User: The target is a BolA family transcriptional regulator from Buchnera aphidicola: MIIKKIKDILTSVLNVQIIKVFNQSKKHKLSSNYSHIKIVVVSDDFVNYNLLKRHKKIYHLLSECITQYKIHGIALHTYTIYEWKSKINKNLFSPKCIK

The starting nanobody, numbered sequentially like the target, is: QVQLVESGGGLVQPGGSLRLSCAASGSISSIFTMGWYRQAPGEQRESVASMNAAGRTLYADSVKGRFTISRDNAKNTVALQMNSLKPEDTAVYYCHASIEVGDDYDLYWGQGTQVTVSS

Structure prediction before any mutation:
Amino acid sequence: MIIKKIKDILTSVLNVQIIKVFNQSKKHKLSSNYSHIKIVVVSDDFVNYNLLKRHKKIYHLLSECITQYKIHGIALHTYTIYEWKSKINKNLFSPKCIK
Amino acid sequence: QVQLVESGGGLVQPGGSLRLSCAASGSISSIFTMGWYRQAPGEQRESVASMNAAGRTLYADSVKGRFTISRDNAKNTVALQMNSLKPEDTAVYYCHASIEVGDDYDLYWGQGTQVTVSS
């Protein structure tokens, strides 16, 4: 529910190539009213945005969701397509090429 | 595995129209998003128009009202109708697809097709 809502919000405004959302609040049920979310977004809408601007835009888009679900912490991992490809190339563990 | 084949590029006068088409073929599991990017000489590649699996479209501000993206779900084909073309629209246009494979995504690009708007 929360994962789908976050994906729907972000993909409605950003041209997203990759989106992964993890609810990391799995033991939290009764001790508090908050959750921890990890988000990975790959989009070239970030090309002219530094990290601060990317995070501010995402927080703005998710503001109602943060309030509704009482999200305490969000780990944001944002990439352009080029940055994402560069990250993958640094991890040269492809069975075909490296191993 | 997946190939993207573009067609429809060419030379057109300002104010004219072109229709680009892109067909995805091969081992296609689930298309997450499909659309068009463009790159002019010396510029960064930019998103032009995209459509996701639910049919929601996004357009660059510079093309809104002039370009229309459409999709034929049966043939895994996306088209870009480009009207009221301007010299600023001159670029190589690339088809792009993001395809869901399990919990991950595979990204594909076409080879590009040149669009030139000039008198």

Advisor: Every structure and outcome here is a computed prediction, not a laboratory measurement.

User: Is the His96 to Asn candidate predicted to bind more weakly than the parent sequence, or more strongly?

Advisor: More weakly, by prediction. In CDR3, His96 rests against the target's Gln17 and hydrogen-bonds to it. The shorter Asn only grazes target Ile81, and the binder shifts, losing the bond from its Tyr37 to Gln17 too. Asn probably lacks the reach to hold this arrangement.

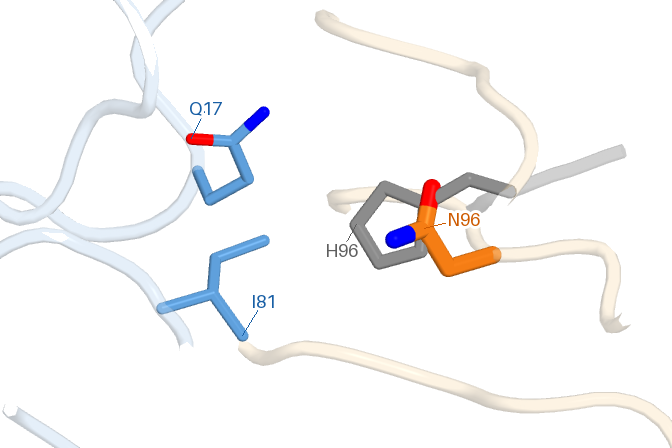
His96 to Asn near target Gln17 and Ile81, with the old side chain gray, the new one orange and target residues blue. The close-ups each come from a single predicted structure, whose polar contacts are dashed; the text counts only contacts that most of the models share.

User: In what direction, if any, would Leu107 to Phe move predicted binding?

Advisor: Sharply downward, in the prediction. Leu107 in CDR3 lies against target Gln17 and Ile18, while the Phe candidate has no reliable placement. A rigid ring may fit poorly where the branched leucine sits.

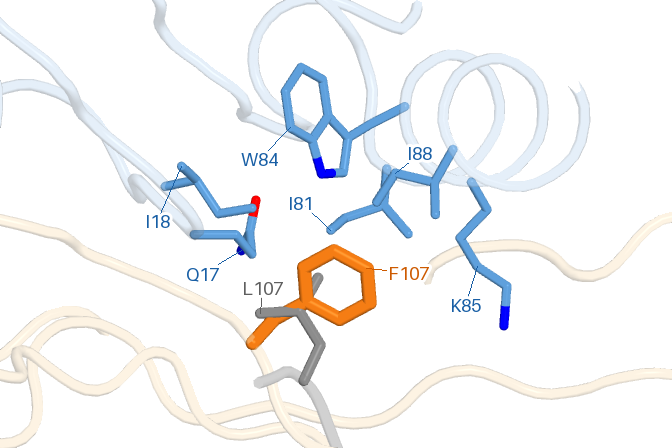
Leu107 to Phe near target Gln17, Ile18 and Ile81.

User: With Arg56 to Gln, Leu58 to Tyr and Asp104 to Trp, is the candidate modelled as a stronger binder or a weaker one?

Advisor: A much weaker one is predicted. In CDR2, Arg56 touches target Ser12 and Leu58 covers target Val13 to Asn15, while Asp104 in CDR3 forms a salt bridge with target Lys20. The mutations remove charges and add bulky rings, and no convincing complex emerges. Their effects cannot be separated.

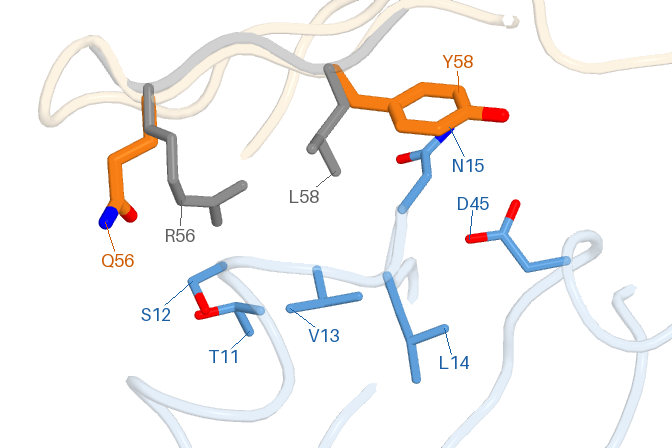
Leu58 to Tyr and Arg56 to Gln, laid onto the parent's pose near target Ser12, Val13, Leu14 and Asn15.

User: Is the nanobody predicted to bind better with Phe32 to Pro and Leu107 to Lys?

Advisor: No, it is expected to bind far worse. Phe32 in CDR1 leans on target Val16, Gln17 and Ile19, and Leu107 on Gln17 and Ile18. The candidate's position is uncertain. Proline could distort the loop, or lysine could bring charge to a partly nonpolar patch.

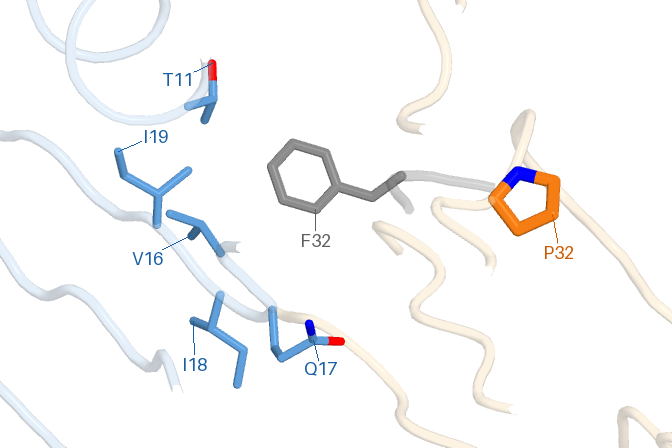
Phe32 to Pro, laid onto the parent's pose near target Val16, Gln17 and Ile19.

User: Does computed binding rise after Thr33 to Asn, Ser50 to His and Tyr105 to Thr?

Advisor: No, predicted binding falls. The binder shifts, and position 33 in CDR1 moves from target Gln17 to Asn15 and Val16. His50 in CDR2 touches Asn15 without serine's hydrogen bond. Thr105 in CDR3 still touches target Ile18 and bonds to the Ile19 backbone, but loses tyrosine's packing against Ile19. Either loss could contribute.

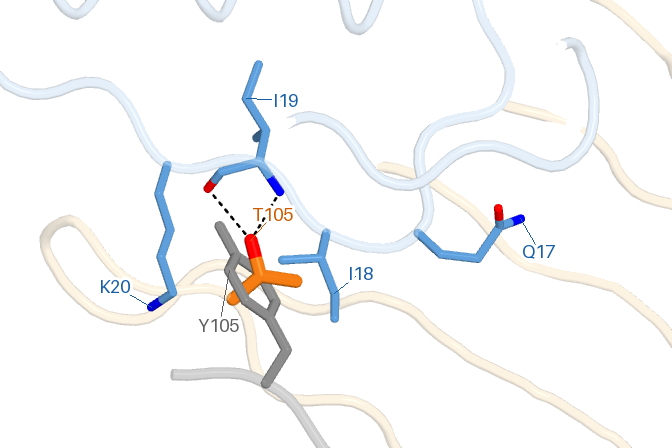
Tyr105 to Thr near target Ile18 and Ile19.

User: Would Ser98 to Gln, Asp103 to Gln and Tyr105 to Val weaken modelled binding or strengthen it?

Advisor: They are expected to weaken it greatly. In CDR3, Ser98 bonds to the backbone of target Gln17, Asp103 skims target Lys20, and Tyr105 lies along target Ile18 and Ile19. The candidate cannot be placed with confidence. A longer residue at 98 or a smaller one at 105 might spoil the fit along this strand.

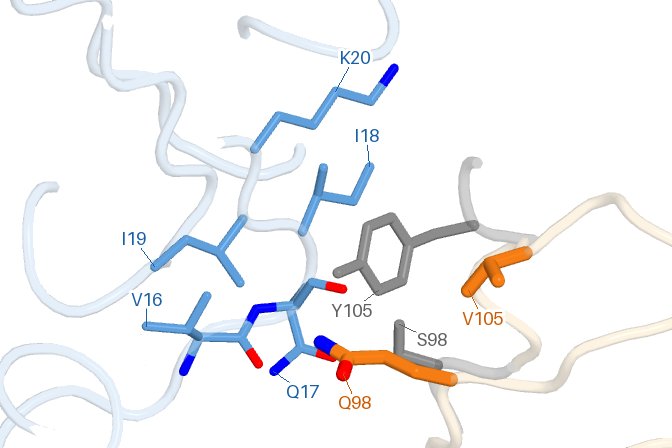
Tyr105 to Val and Ser98 to Gln, laid onto the parent's pose near target Gln17, Ile18 and Ile19.

User: Which way, if any, would Arg56 to Gln and Tyr105 to Lys move predicted binding?

Advisor: Steeply downward, as modelled, with no dependable pose. Arg56's contact with target Ser12 and Tyr105's with target Ile18 and Ile19 are both at stake. Lysine may be a poor substitute for a ring beside those isoleucines, though Gln56 could also be responsible.

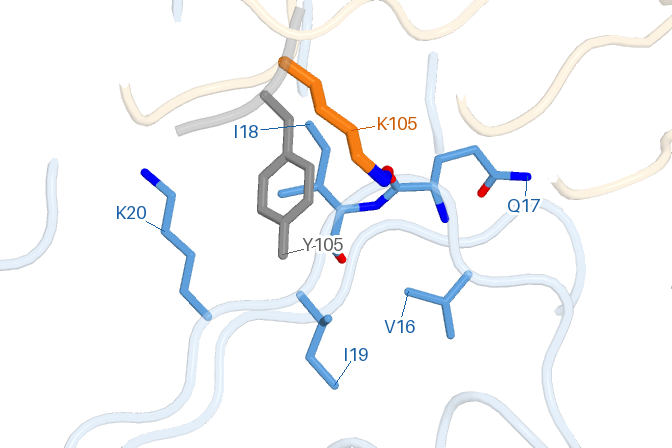
Tyr105 to Lys near target Ile18, Ile19 and Lys20.

User: Which describes the Phe32 to Leu candidate's expected binding, stronger than the parent sequence's or weaker?

Advisor: Stronger, according to the prediction. Where Phe32 meets target Val16, Gln17 and Ile19, Leu32 rests on Thr11 in the target's helix. The binder shifts, and its Thr33 now touches target Asn15 and bonds to the Val16 backbone, although its Tyr37 and Ser47 give up bonds to target Gln17 and Asn15. Removing the ring seems to allow a better overall seating. This becomes the parent sequence.

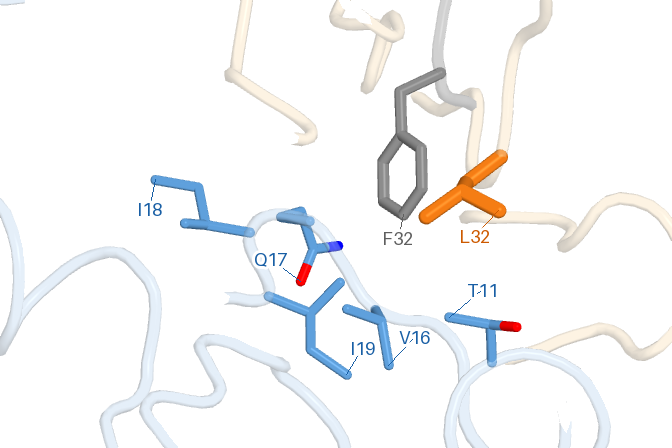
Phe32 to Leu near target Thr11, Val16, Gln17 and Ile19.

User: Is predicted binding better with Arg56 to Tyr and Leu107 to Gly?

Advisor: No, it is computed to be far worse, and the placement is unreliable. In the shifted parent, Arg56 bonds to target Asn15 and the Val13 backbone and pairs with target Asp45. Leu107 touches target Gln17, Ile18 and Ile81. Tyrosine cannot supply the charge and glycine has no side chain to pack, so either could matter.

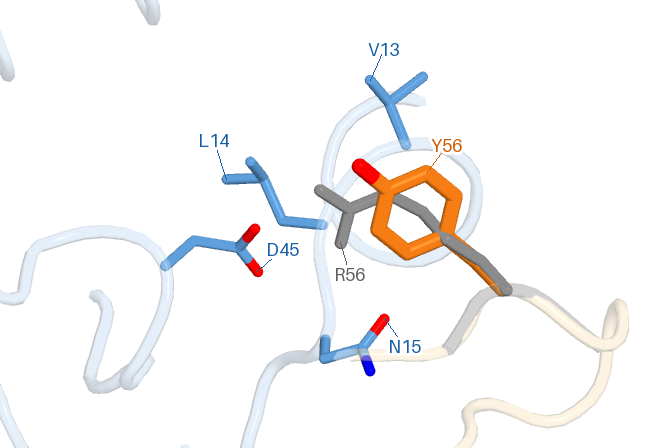
Arg56 to Tyr, laid onto the parent's pose near target Val13, Asn15 and Asp45.

User: Is binding expected to rise after Leu32 to Lys and Ala54 to Val?

Advisor: Yes, modelled binding rises. Lys32 keeps leucine's contact with target Thr11. In CDR2, Ala54 hardly reaches target Ser12, but the larger Val54 sits against it. The binder's Tyr105 also gains a backbone-to-backbone hydrogen bond with target Ile19. Valine may fill a gap, though neither mutation can claim the gain alone. Both carry forward.

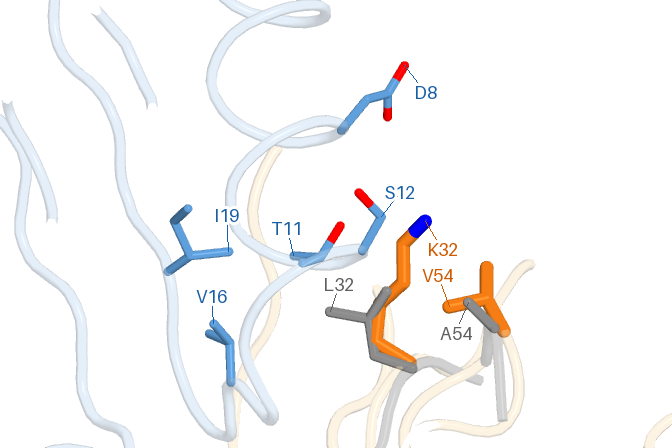
Leu32 to Lys and Ala54 to Val near target Thr11 and Ser12.

User: Is the Ser50 to Tyr candidate expected to bind more weakly or more strongly?

Advisor: Much more weakly, as predicted for this candidate. Ser50 hydrogen-bonds to target Asn15, and with tyrosine there the complex is no longer well defined. The site probably has room for a small polar side chain but not a large ring.

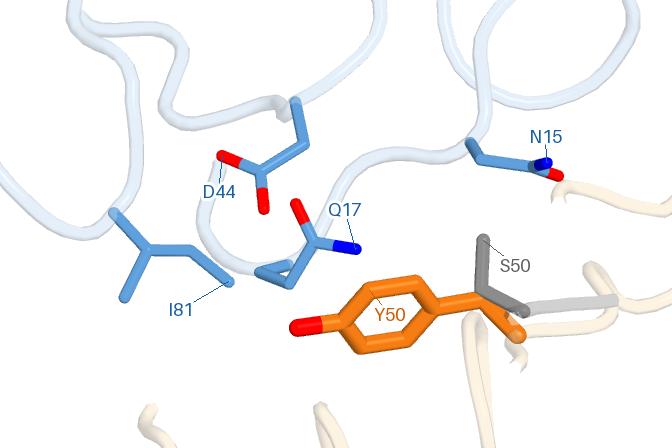
Ser50 to Tyr near target Asn15, Gln17 and Asp44.

User: In what direction would Lys32 to His, Met51 to Glu and Leu107 to Met move computed binding?

Advisor: Downward, the prediction says. His32 adds a bond to the backbone of target Thr11, position 51 in CDR2 still only brushes target Asn15, and Met107 extends to target Ile81. Elsewhere, the binder's Tyr37 and Asn52 lose bonds to target Asp44 and the Ser12 backbone, and its Arg45 nears the like-charged target Lys85. These costs may outweigh the local gains.

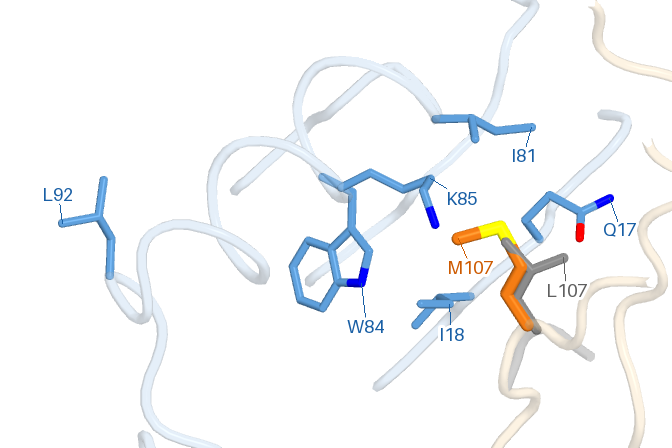
Leu107 to Met near target Gln17, Ile18 and Ile81.

User: Are Asn52 to Thr and Asp106 to Ser predicted to make a stronger binder or a weaker one?

Advisor: A far weaker one is expected, with no trustworthy pose. Asn52 in CDR2 bonds to target Asn15 and the backbone of Thr11, Ser12 and Leu14, whereas Asp106 in CDR3 only skirts the target. Threonine probably cannot reproduce the amide's network, making it the likelier cause, though it is not tried alone.

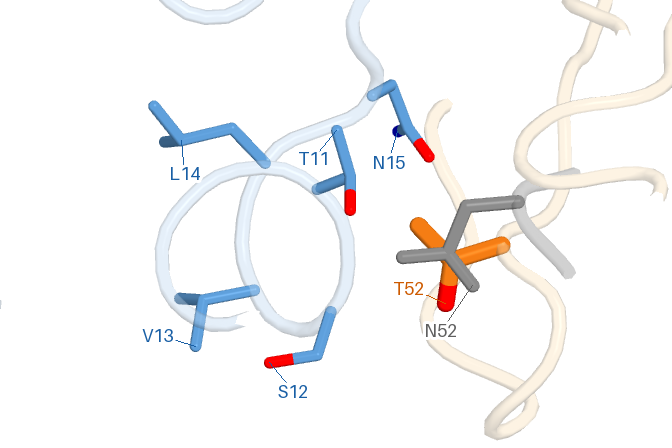
Asn52 to Thr near target Thr11, Ser12, Leu14 and Asn15.

User: Is the nanobody expected to bind better with Thr33 to Arg, Arg56 to Lys and Asp103 to Phe?

Advisor: No, much worse by prediction, and its position is doubtful. Thr33 fits against target Asn15 and Val16, Arg56 links target Val13, Asn15 and Asp45, and Asp103's backbone bonds to target Lys7. Arginine may crowd position 33, and lysine keeps the charge at 56 with less scope for hydrogen bonding. No single cause is established.

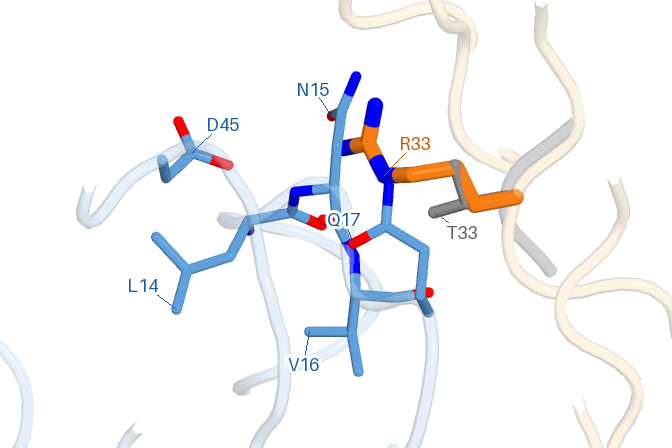
Thr33 to Arg, laid onto the parent's pose near target Asn15 and Val16.

User: Does modelled binding rise after Lys32 to Gly, Leu58 to Arg and Asp104 to Asn?

Advisor: Yes, predicted binding rises. Gly32 lets go of target Thr11. Leu58 merely touches target Asp44 and Asp45, while Arg58 bonds to the Asp44 backbone and forms a salt bridge with Asp45, a natural match for this acidic patch. Asn104 stays against target Lys20 and trades aspartate's salt bridge with target Lys7 for a bond to the Val21 backbone. The binder's Glu100 takes over Lys7. The three mutations share the credit and enter the parent sequence.

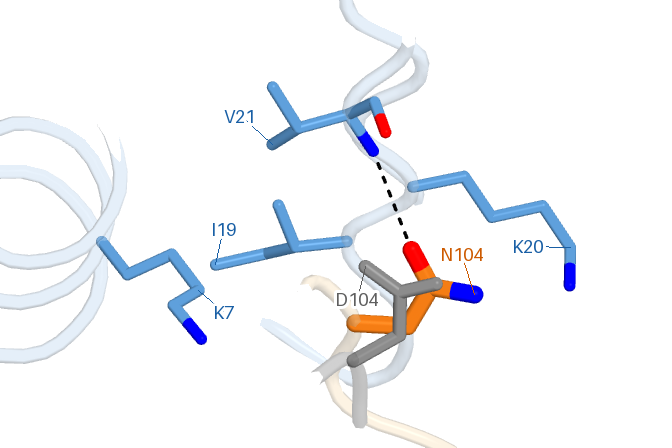
Asp104 to Asn near target Lys7, Lys20 and Val21.

User: Would Asp103 to Gly and Asn104 to Asp leave predicted binding weaker or stronger?

Advisor: Far weaker, as modelled. Position 103 swaps its contact with target Ile3 for a backbone bond to target Lys7. Asp104 pairs with Lys7 again and drops the bond to target Val21, while the binder's Glu100, Gly102 and Tyr105 lose contacts with Lys7. The restored salt bridge appears to displace a better arrangement, though glycine may also loosen the loop.

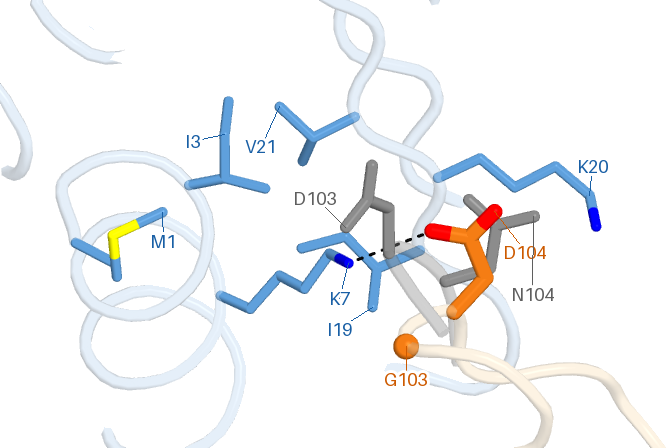
Asn104 to Asp and Asp103 to Gly near target Ile3, Lys7 and Val21.

User: In what direction, if any, would Tyr105 to Phe move expected binding?

Advisor: Far downward, as computed, leaving no credible pose. Tyr105 lies against target Lys7, Thr11 and Ile19, and its hydrogen bond to Ile19 uses only backbone atoms. Phenylalanine lacks just the hydroxyl, so these contacts do not explain the drop.

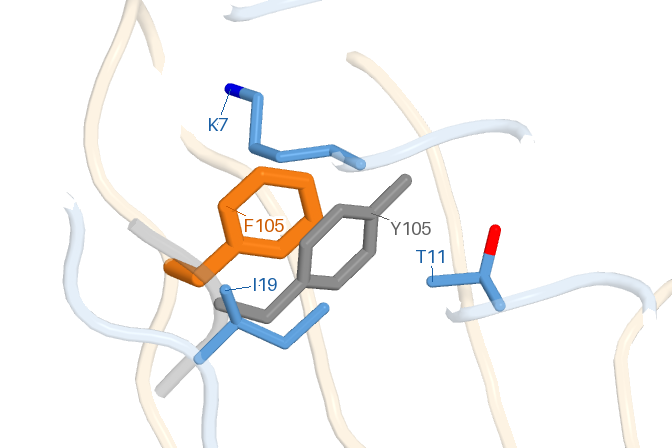
Tyr105 to Phe, laid onto the parent's pose near target Lys7, Thr11 and Ile19.

User: With Ser50 to Asn, Glu100 to Asp and Tyr105 to Gly, is the candidate's computed binding stronger or weaker?

Advisor: Much weaker, in the prediction. Asn50 loses serine's bond to target Asn15, and the shorter Asp100 no longer pairs with target Lys7. Gly105 gives up tyrosine's packing and backbone bond, only glancing off target Ile18 and Lys20. All three losses plausibly contribute.

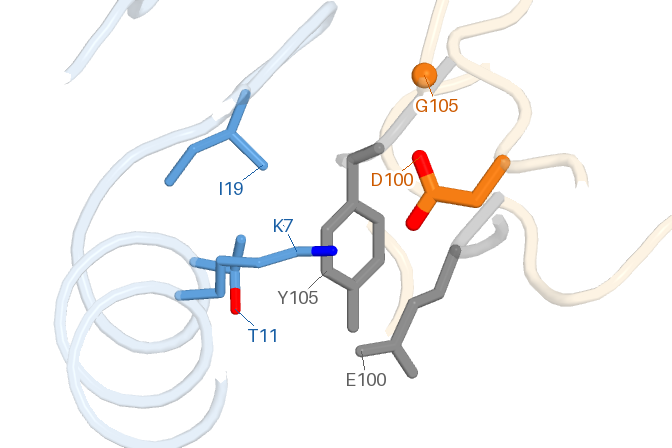
Tyr105 to Gly and Glu100 to Asp near target Lys7, Thr11 and Ile19.

User: Which design is best overall?

Advisor: The one with Phe32 to Gly, Ala54 to Val, Leu58 to Arg and Asp104 to Asn. It has a confidently modelled interface and is predicted to bind far better than the start: QVQLVESGGGLVQPGGSLRLSCAASGSISSIGTMGWYRQAPGEQRESVASMNAVGRTRYADSVKGRFTISRDNAKNTVALQMNSLKPEDTAVYYCHASIEVGDNYDLYWGQGTQVTVSS

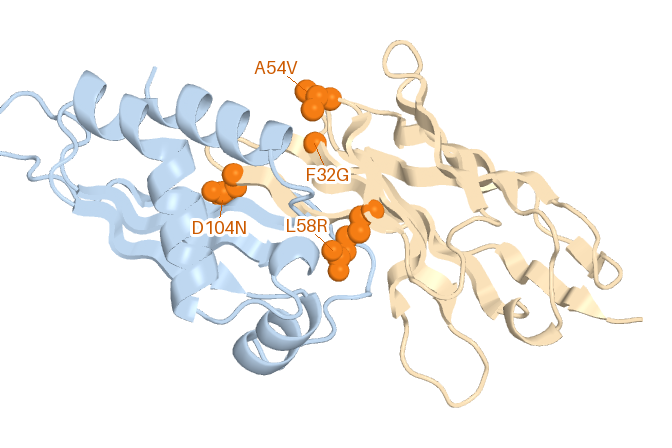
The final complex, with the target pale blue, the binder pale orange and side chains that differ from the start as orange spheres.

User: What does this target want from a binder?

Advisor: The predictions favor compact polar side chains around target Asn15, supplied by the binder's Thr33, Ser50 and Asn52. They favor arginines at 56 and 58 facing target Asp45, with Val54 against target Ser12.

In CDR3, they favor Glu100 reaching target Lys7, a neutral Asn104 bonding to the target's Val21 backbone, and tyrosine at 105 against target Ile19. Ser98 and Leu107 lie along target Gln17, while the framework's Tyr37 and Trp109 meet target Phe93. Position 32 needs no contact of its own.

The clearest things to avoid, each predicted to hurt alone, are Tyr at 50, Phe at 105 or 107, and, in the starting pose, Asn at 96. Replacing Asn52 or Arg56 also looks risky, though that evidence comes only from combined mutations.